# Variants of a minibinder against a bacterial pseudouridine synthase

Target, a bacterial pseudouridine synthase: MTRPAPPRLIRFNKPYGVLSQFTAEGKWQGLKDYIDLPGVYVAGRLDADSEGLLLLTNSGPLQAHIADPRFKMEKTYWVQVEGVPDEAALAALRSGVVLNDGPTLPARARLMEPAPAVWDRDPPIRERKAIPTAWIELIIREGRNRQVRRMTAAVGHPTLRLIRAAIGPHTLDGLAPGTWADADAGSYAATAPMRRDSAEPRARKNPRKPSA

Starting minibinder: MKEIRREFKELIEEARRRGIEVLFADIIYTADGSHLATVVLKNEEALRRFLKLHAGFVREKMERFGYRVKEIFAYPFDGAVLLVTIYIPLGAQ

Predicted structure:
Amino acid sequence: MTRPAPPRLIRFNKPYGVLSQFTAEGKWQGLKDYIDLPGVYVAGRLDADSEGLLLLTNSGPLQAHIADPRFKMEKTYWVQVEGVPDEAALAALRSGVVLNDGPTLPARARLMEPAPAVWDRDPPIRERKAIPTAWIELIIREGRNRQVRRMTAAVGHPTLRLIRAAIGPHTLDGLAPGTWADADAGSYAATAPMRRDSAEPRARKNPRKPSA
Amino acid sequence: MKEIRREFKELIEEARRRGIEVLFADIIYTADGSHLATVVLKNEEALRRFLKLHAGFVREKMERFGYRVKEIFAYPFDGAVLLVTIYIPLGAQ
């Protein structure tokens, strides 16, 4: 019987233009160009046109704990938006905005002054010379499709650049774009499986149940 | 890859239509060409019922896409049961 590999959690600072999958698709790169580690799986996705923290693990329980929205794990975003949000816009983000798939949960939002010290994006954002931009920190406990972008648009401040700065206790600290580092896997990673079969199971016929 | 994700979503929807309590499900593609599926089921009964449906899904869909089940694990998970399935391409180790 093969012992499972020790549990592992990876922080990756995902560049713009990279999918949260190992294979490339269409115009987007895959993680294969950046992560040469066998046996790790993405734990929670990040859009190809978003940047920042992506977690990967070799632990099914840890992957499920991070990805399952029932755990309401906090995600911190740094968002460069068009225009400068006033307090009414920030308050609307906090209390919840109505999206086409329903109202958002309460969130935390603040204007970031000074702007966060972040790397340059390649390619750079499209700037409109007559319109200022601003950075906000937005912390949410859900992850609907393109949710942050839809939220900022709904309050009149379209997203120009989106960076996921943290997932729960895990941050981008010490992590350059396109690089990865190990992180503390925690207790969910240590959960032992109840194996159903040998190391190479195959699809099986439905066994007749013993009578109760 | 898109086809596998779509078929997996249809499996989960069919399980739910049959009253199998699926609390969460996801499927992820890996660098080595495998897929990891995670399914959180309310209890052992839901697991047993889901496994019957899953066996048909493997035979009727995954094998036709050129995949076989390498491993199936079940875990206690937040008072429920987590089923982890690893599908690999036929002929892979």

All structures and outcomes described here were predicted computationally, and none has been tested by experiment.

## 1. F24Y

The edit F24Y was predicted to be very harmful. In the starting design, F24 on the binder's first strand lay against target A67, D68 and P69, at the end of a helix. With tyrosine, the binder could not be placed reliably. Tyrosine adds only a hydroxyl, so this patch may lack either the room for it or a hydrogen-bond partner. The starting design remained the incumbent.

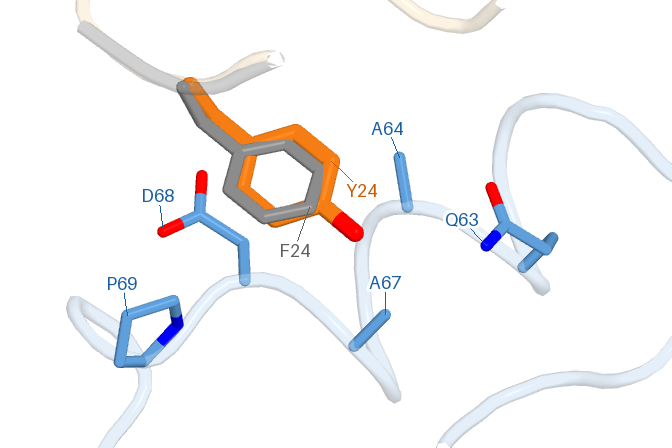
F24Y laid onto the incumbent's pose, with the old side chain gray, the new one orange, and target Q63, A64, A67, D68 and P69 blue. Dashes in these pictures mark polar contacts in a single prediction; the description keeps to bonds found in a majority of the models.

## 2. F24N and L82Y

Together, F24N and L82Y had a strongly negative predicted effect. Asparagine removed the ring that had covered target A67, D68 and P69, while tyrosine enlarged a fourth-strand side chain that had rested on target P61 and A64. No dependable binding mode emerged. Lost nonpolar contact, crowding or both could have been responsible.

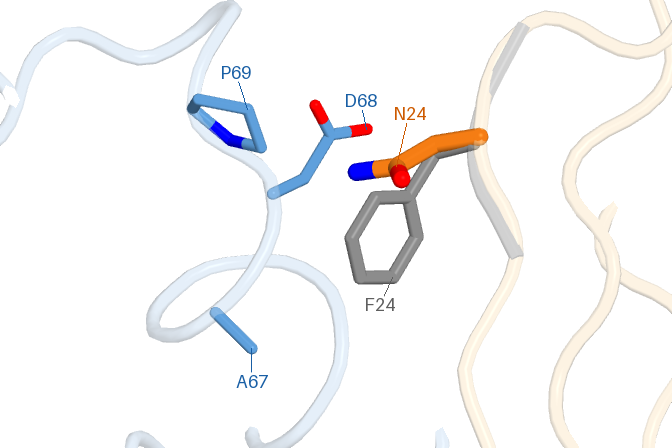
F24N laid onto the incumbent's pose, beside target A67, D68 and P69.

## 3. Y75R

Y75R was predicted to do severe harm. Y75, on the binder's third strand, had touched target P61 and the stretch from T191 to P193, whereas the arginine design had no trustworthy placement. Aromatic rings stack well on proline, and a flexible, positively charged side chain may have been a poor substitute.

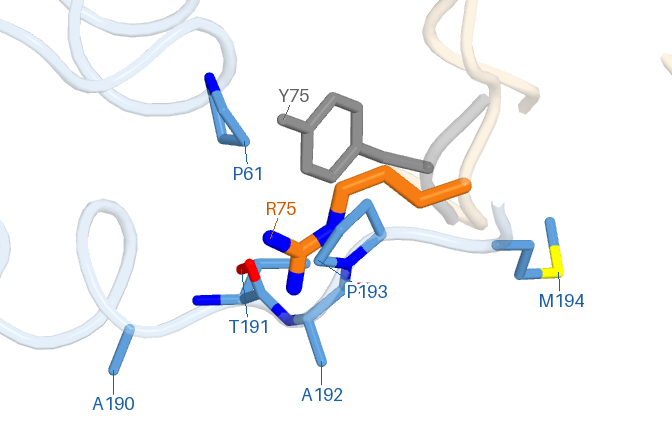
Y75R laid onto the incumbent's pose, near target P61 and A190 to M194.

## 4. L82F

The predicted effect of L82F was strongly negative. Binder L82 had fitted against P61 and A64 of the target helix, and with phenylalanine the arrangement of the complex became uncertain. Both side chains are hydrophobic, which suggests that the size or rigid shape of the ring was the difficulty.

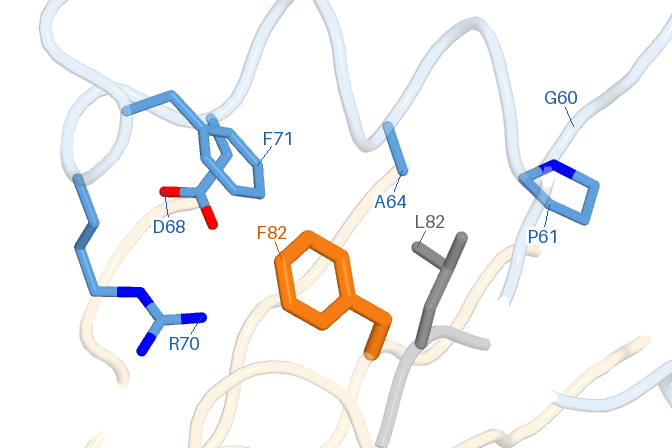
L82F with target G60, P61, A64, D68, R70 and F71.

## 5. L23E and A74G

The pair L23E and A74G was predicted to be very harmful. Binder L23 had leaned on target R70, and the backbone of binder A74 had hydrogen-bonded to that of target M194. Glutamate can pair with arginine, but there was no reliable pose to support such a bridge. Glycine keeps its backbone bonding groups yet may have loosened the third strand. Neither edit was tested alone.

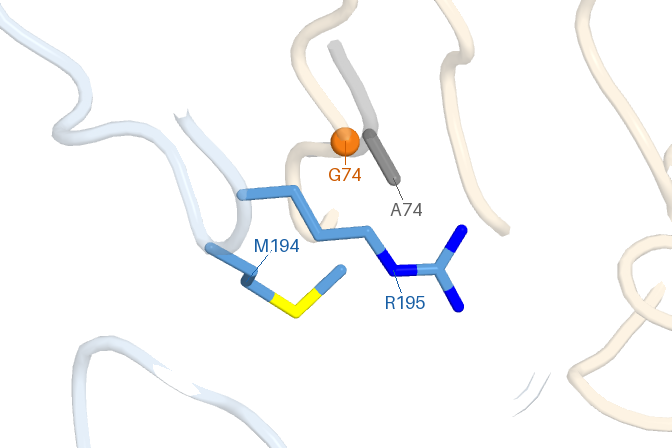
A74G beside target M194 and R195.

## 6. I28Q

I28Q was predicted to be helpful, and this design became the incumbent. On the binder's first strand, isoleucine had touched target V42 and Q63. Glutamine lay against target Y41 and V42 and hydrogen-bonded to the V42 backbone, which a hydrocarbon side chain cannot do.

The binder also shifted. Its K70 gained a backbone hydrogen bond with target A199, while its D78 lost a salt bridge to target R70. The benefit may therefore have come from the new seating as well as from the amide.

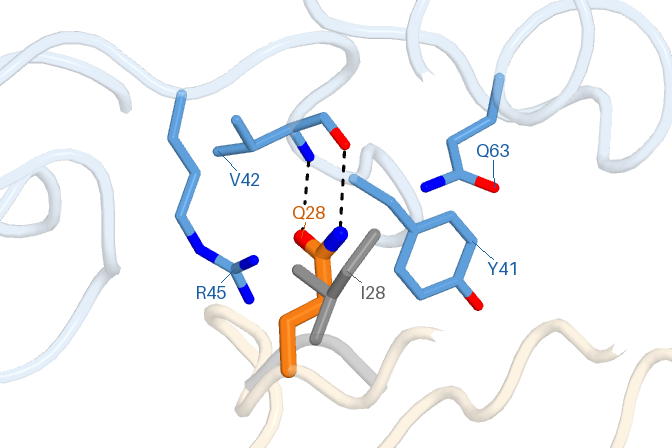
I28Q among target Y41, V42, R45 and Q63.

## 7. Y29D and F73Y

Combining Y29D with F73Y had a strongly positive predicted effect, and both edits were carried forward. Binder Y29, on the first strand, had simply rested on target T23. Aspartate settled against target Q21 and F22, forming hydrogen bonds to the backbone of F22 and T23 and to the T23 side chain. On the third strand, the ring at binder position 73 moved from target P193 and R196 to M194.

Elsewhere, the salt bridge of binder D78 returned and binder Q28 lost its hydrogen bond. A short acceptor meeting the donors of a loop is a plausible source of the gain, although the contributions of the two edits were not separated.

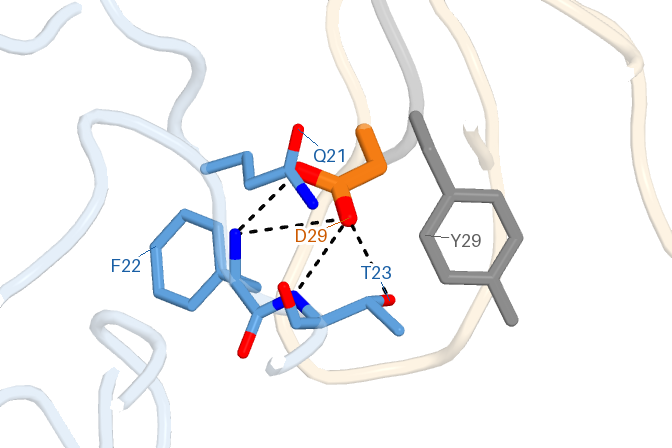
Y29D against target Q21, F22 and T23.

## 8. L23I and F24M

L23I with F24M was predicted to be harmful. Isoleucine preserved the contact with target R70. Methionine still reached target A67 and D68 but no longer touched A64 and P69, and binder D26 lost a hydrogen bond to target Q63. The reduced coverage suggests that a flat ring suited this patch better than a flexible chain, though L23I may have shared the blame.

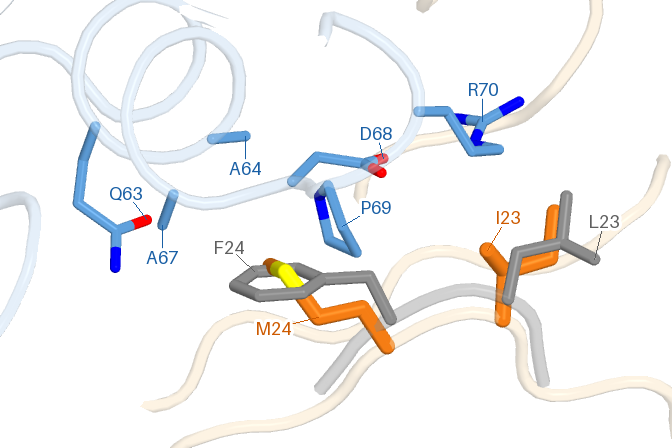
F24M and L23I with target Q63, A64 and A67 to R70.

## 9. R48A

R48A was predicted to be harmless, but it offered no advantage and was not kept. Position 48 lay on the binder's second helix, where neither arginine nor alanine made a lasting contact with the target.

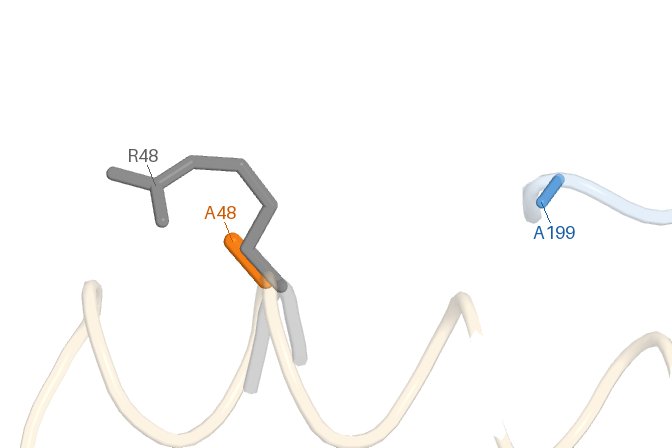
R48A shown with target A199.

## 10. D29H

For D29H, the predicted effect was large and negative. Histidine touched only target T23, giving up the hydrogen bonds that aspartate had made to target F22 and T23. The binder moved, and its D78 again parted from target R70. Like the original tyrosine, histidine may have been too bulky to engage the loop backbone. This single edit supported the importance of binder position 29.

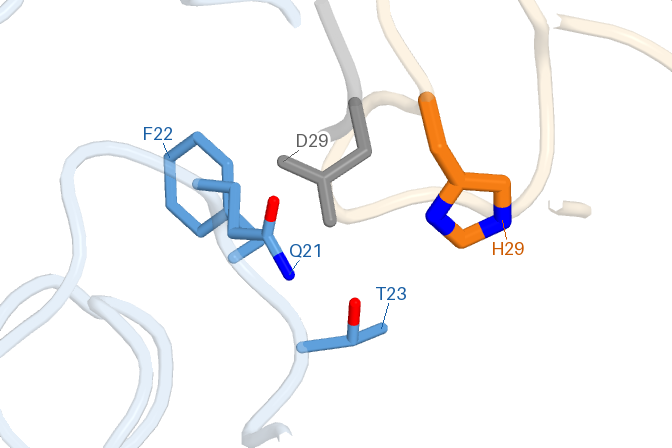
D29H beside target Q21, F22 and T23.

## 11. R48V

The edit R48V had a neutral predicted effect, and the incumbent stood. Valine, like arginine and alanine at this binder position, formed no persistent target contact, which probably explains why charge and shape mattered so little here.

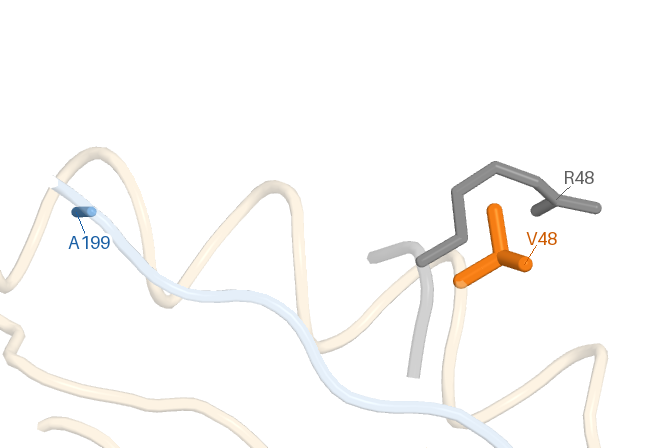
R48V shown with target A199.

## 12. I27A

I27A was predicted to be harmless and was not carried forward. This first-strand binder residue hydrogen-bonded to target R45 through its backbone, and alanine did the same, so the larger side chain appeared dispensable. Neighboring contacts changed without net effect: binder Q28 regained its bond to the target V42 backbone, while binder T30 lost touch with target Y41.

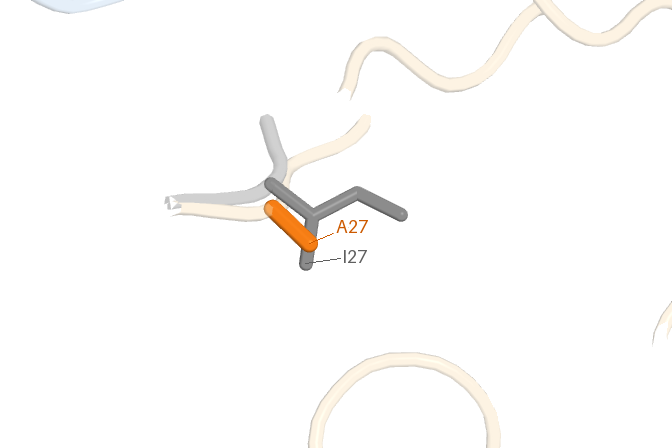
I27A, with no target residue near enough to be drawn.

## 13. I86V

I86V left the prediction essentially unchanged, and the incumbent was retained. The edit trimmed one carbon from a side chain on the binder's fourth strand, and neither version engaged the target consistently.

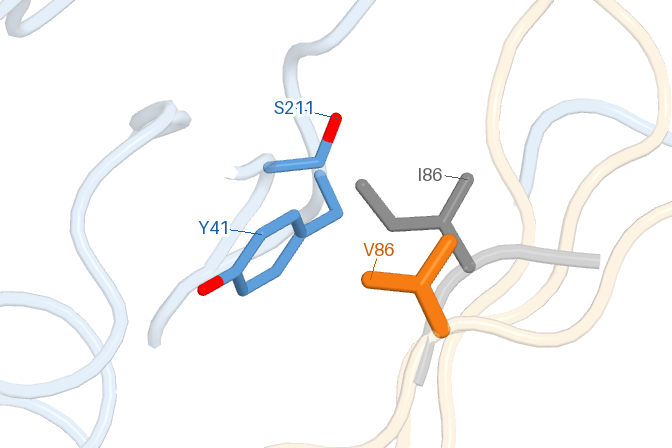
I86V shown with target Y41 and S211.

## 14. T30S

The predicted effect of T30S was positive, making this design the incumbent. At the end of the binder's first strand, threonine had lain against target G39 and Y41. Serine kept the Y41 contact and hydrogen-bonded to the backbone of target G39 and V40. Nearby, binder D32 gained contact with target P38 and a hydrogen bond to the G39 backbone. Threonine and serine both carry a hydroxyl, so removing the methyl group probably let it approach the loop at a better angle.

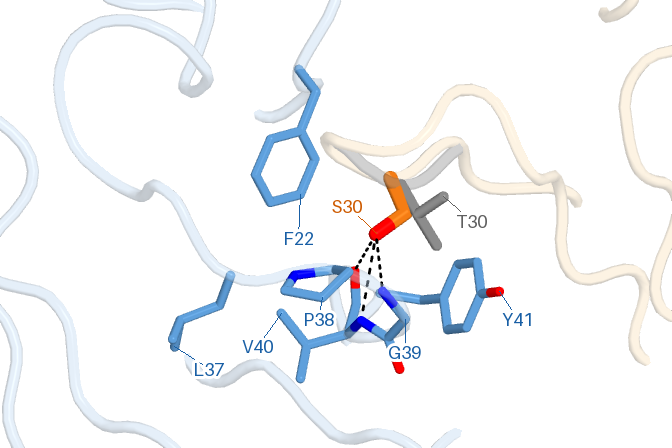
T30S with target F22 and L37 to Y41.

## 15. L82V

L82V was predicted to be harmless, without displacing the incumbent. Valine held on to target P61 but no longer reached A64. The pose shifted, bringing binder Y75 against target T191 and A192 and breaking the salt bridge of binder D78. Set beside L82F, which was tested in the starting design, this suggests that the site tolerated a smaller side chain more readily than a larger one.

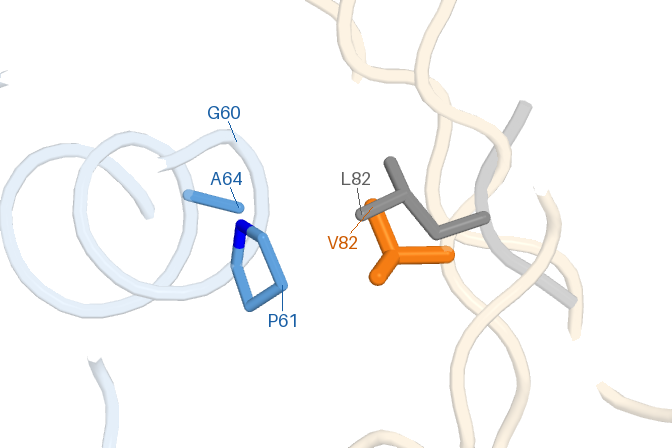
L82V facing target G60, P61 and A64.

## 16. H35Y and Y75E

H35Y and Y75E together had no appreciable predicted effect, and neither was kept. Position 35, on the binder's second strand, only grazed target Y41 with either residue. Glutamate at binder position 75 maintained the contacts with target P61 and P193 in a shifted pose.

A ring was therefore not essential there, at least in this setting. The harm from Y75R might have reflected its positive charge near an arginine-rich stretch of the target, but the two designs also differed elsewhere, and the contacts did not settle the matter.

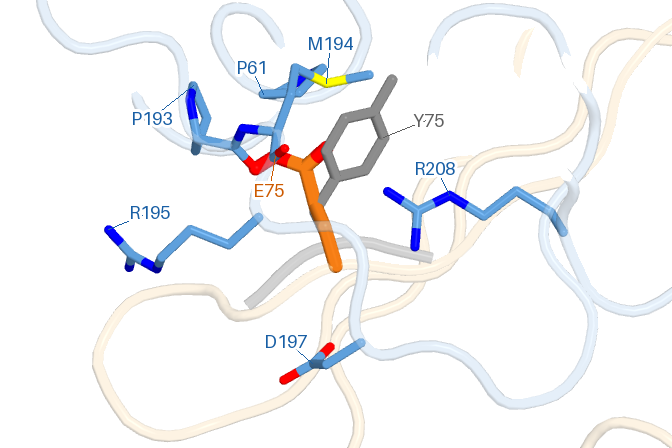
Y75E with target P61, P193, M194, R195, D197 and R208.

## 17. D29N

D29N was predicted to be harmless, and the incumbent kept its aspartate. Asparagine retained the hydrogen bonds to the target F22 backbone and T23 side chain, though not the bond to the T23 backbone or the contact with target Q21. Since histidine had fared so poorly, compact shape and hydrogen bonding appeared to matter more here than negative charge.

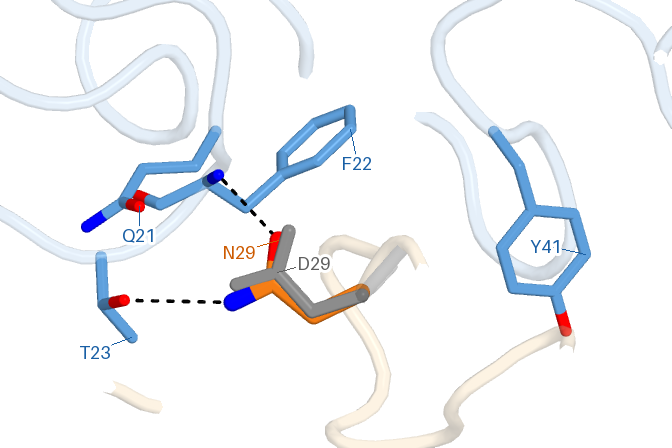
D29N with target Q21, F22, T23 and Y41.

## What the predictions favor

The best design overall was design 14, which carried I28Q, Y29D, T30S and F73Y. It ranked far above the starting design, and its interface was predicted with confidence.

Its sequence: MKEIRREFKELIEEARRRGIEVLFADIQDSADGSHLATVVLKNEEALRRFLKLHAGFVREKMERFGYRVKEIYAYPFDGAVLLVTIYIPLGAQ

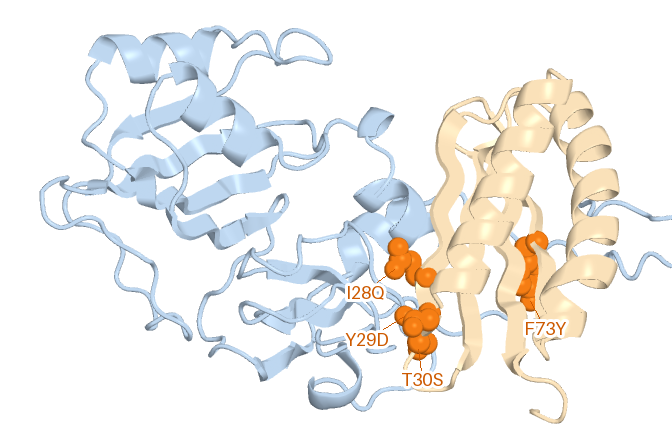
The final complex, with the target pale blue, the binder pale orange and the side chains that differ from the start as orange spheres.

Against the target loops at Q21 to T23 and G39 to V42, the predictions favor polar side chains on the binder's first strand. Binder position 28 does better with glutamine than isoleucine, position 29 with aspartate or asparagine than histidine, and position 30 with serine than threonine. At the last two, the apparent requirement is a small group that can hydrogen-bond to the target backbone.

Against the largely helical target surface from G60 to F71, they favor closely fitted nonpolar groups: phenylalanine at binder position 24 and leucine or valine at 82. In the best design, binder L23, Y75 and F77 extended this contact, while binder D26 and T38 hydrogen-bonded to target Q63 and binder D78 paired with target R70.

The binder residues to avoid are tyrosine at 24, histidine at 29, arginine at 75 and phenylalanine at 82. The pairs F24N with L82Y, L23E with A74G, and L23I with F24M were also disfavored, although the harm cannot be assigned to individual edits. The substitutions tried at binder positions 27, 48 and 86 made little predicted difference.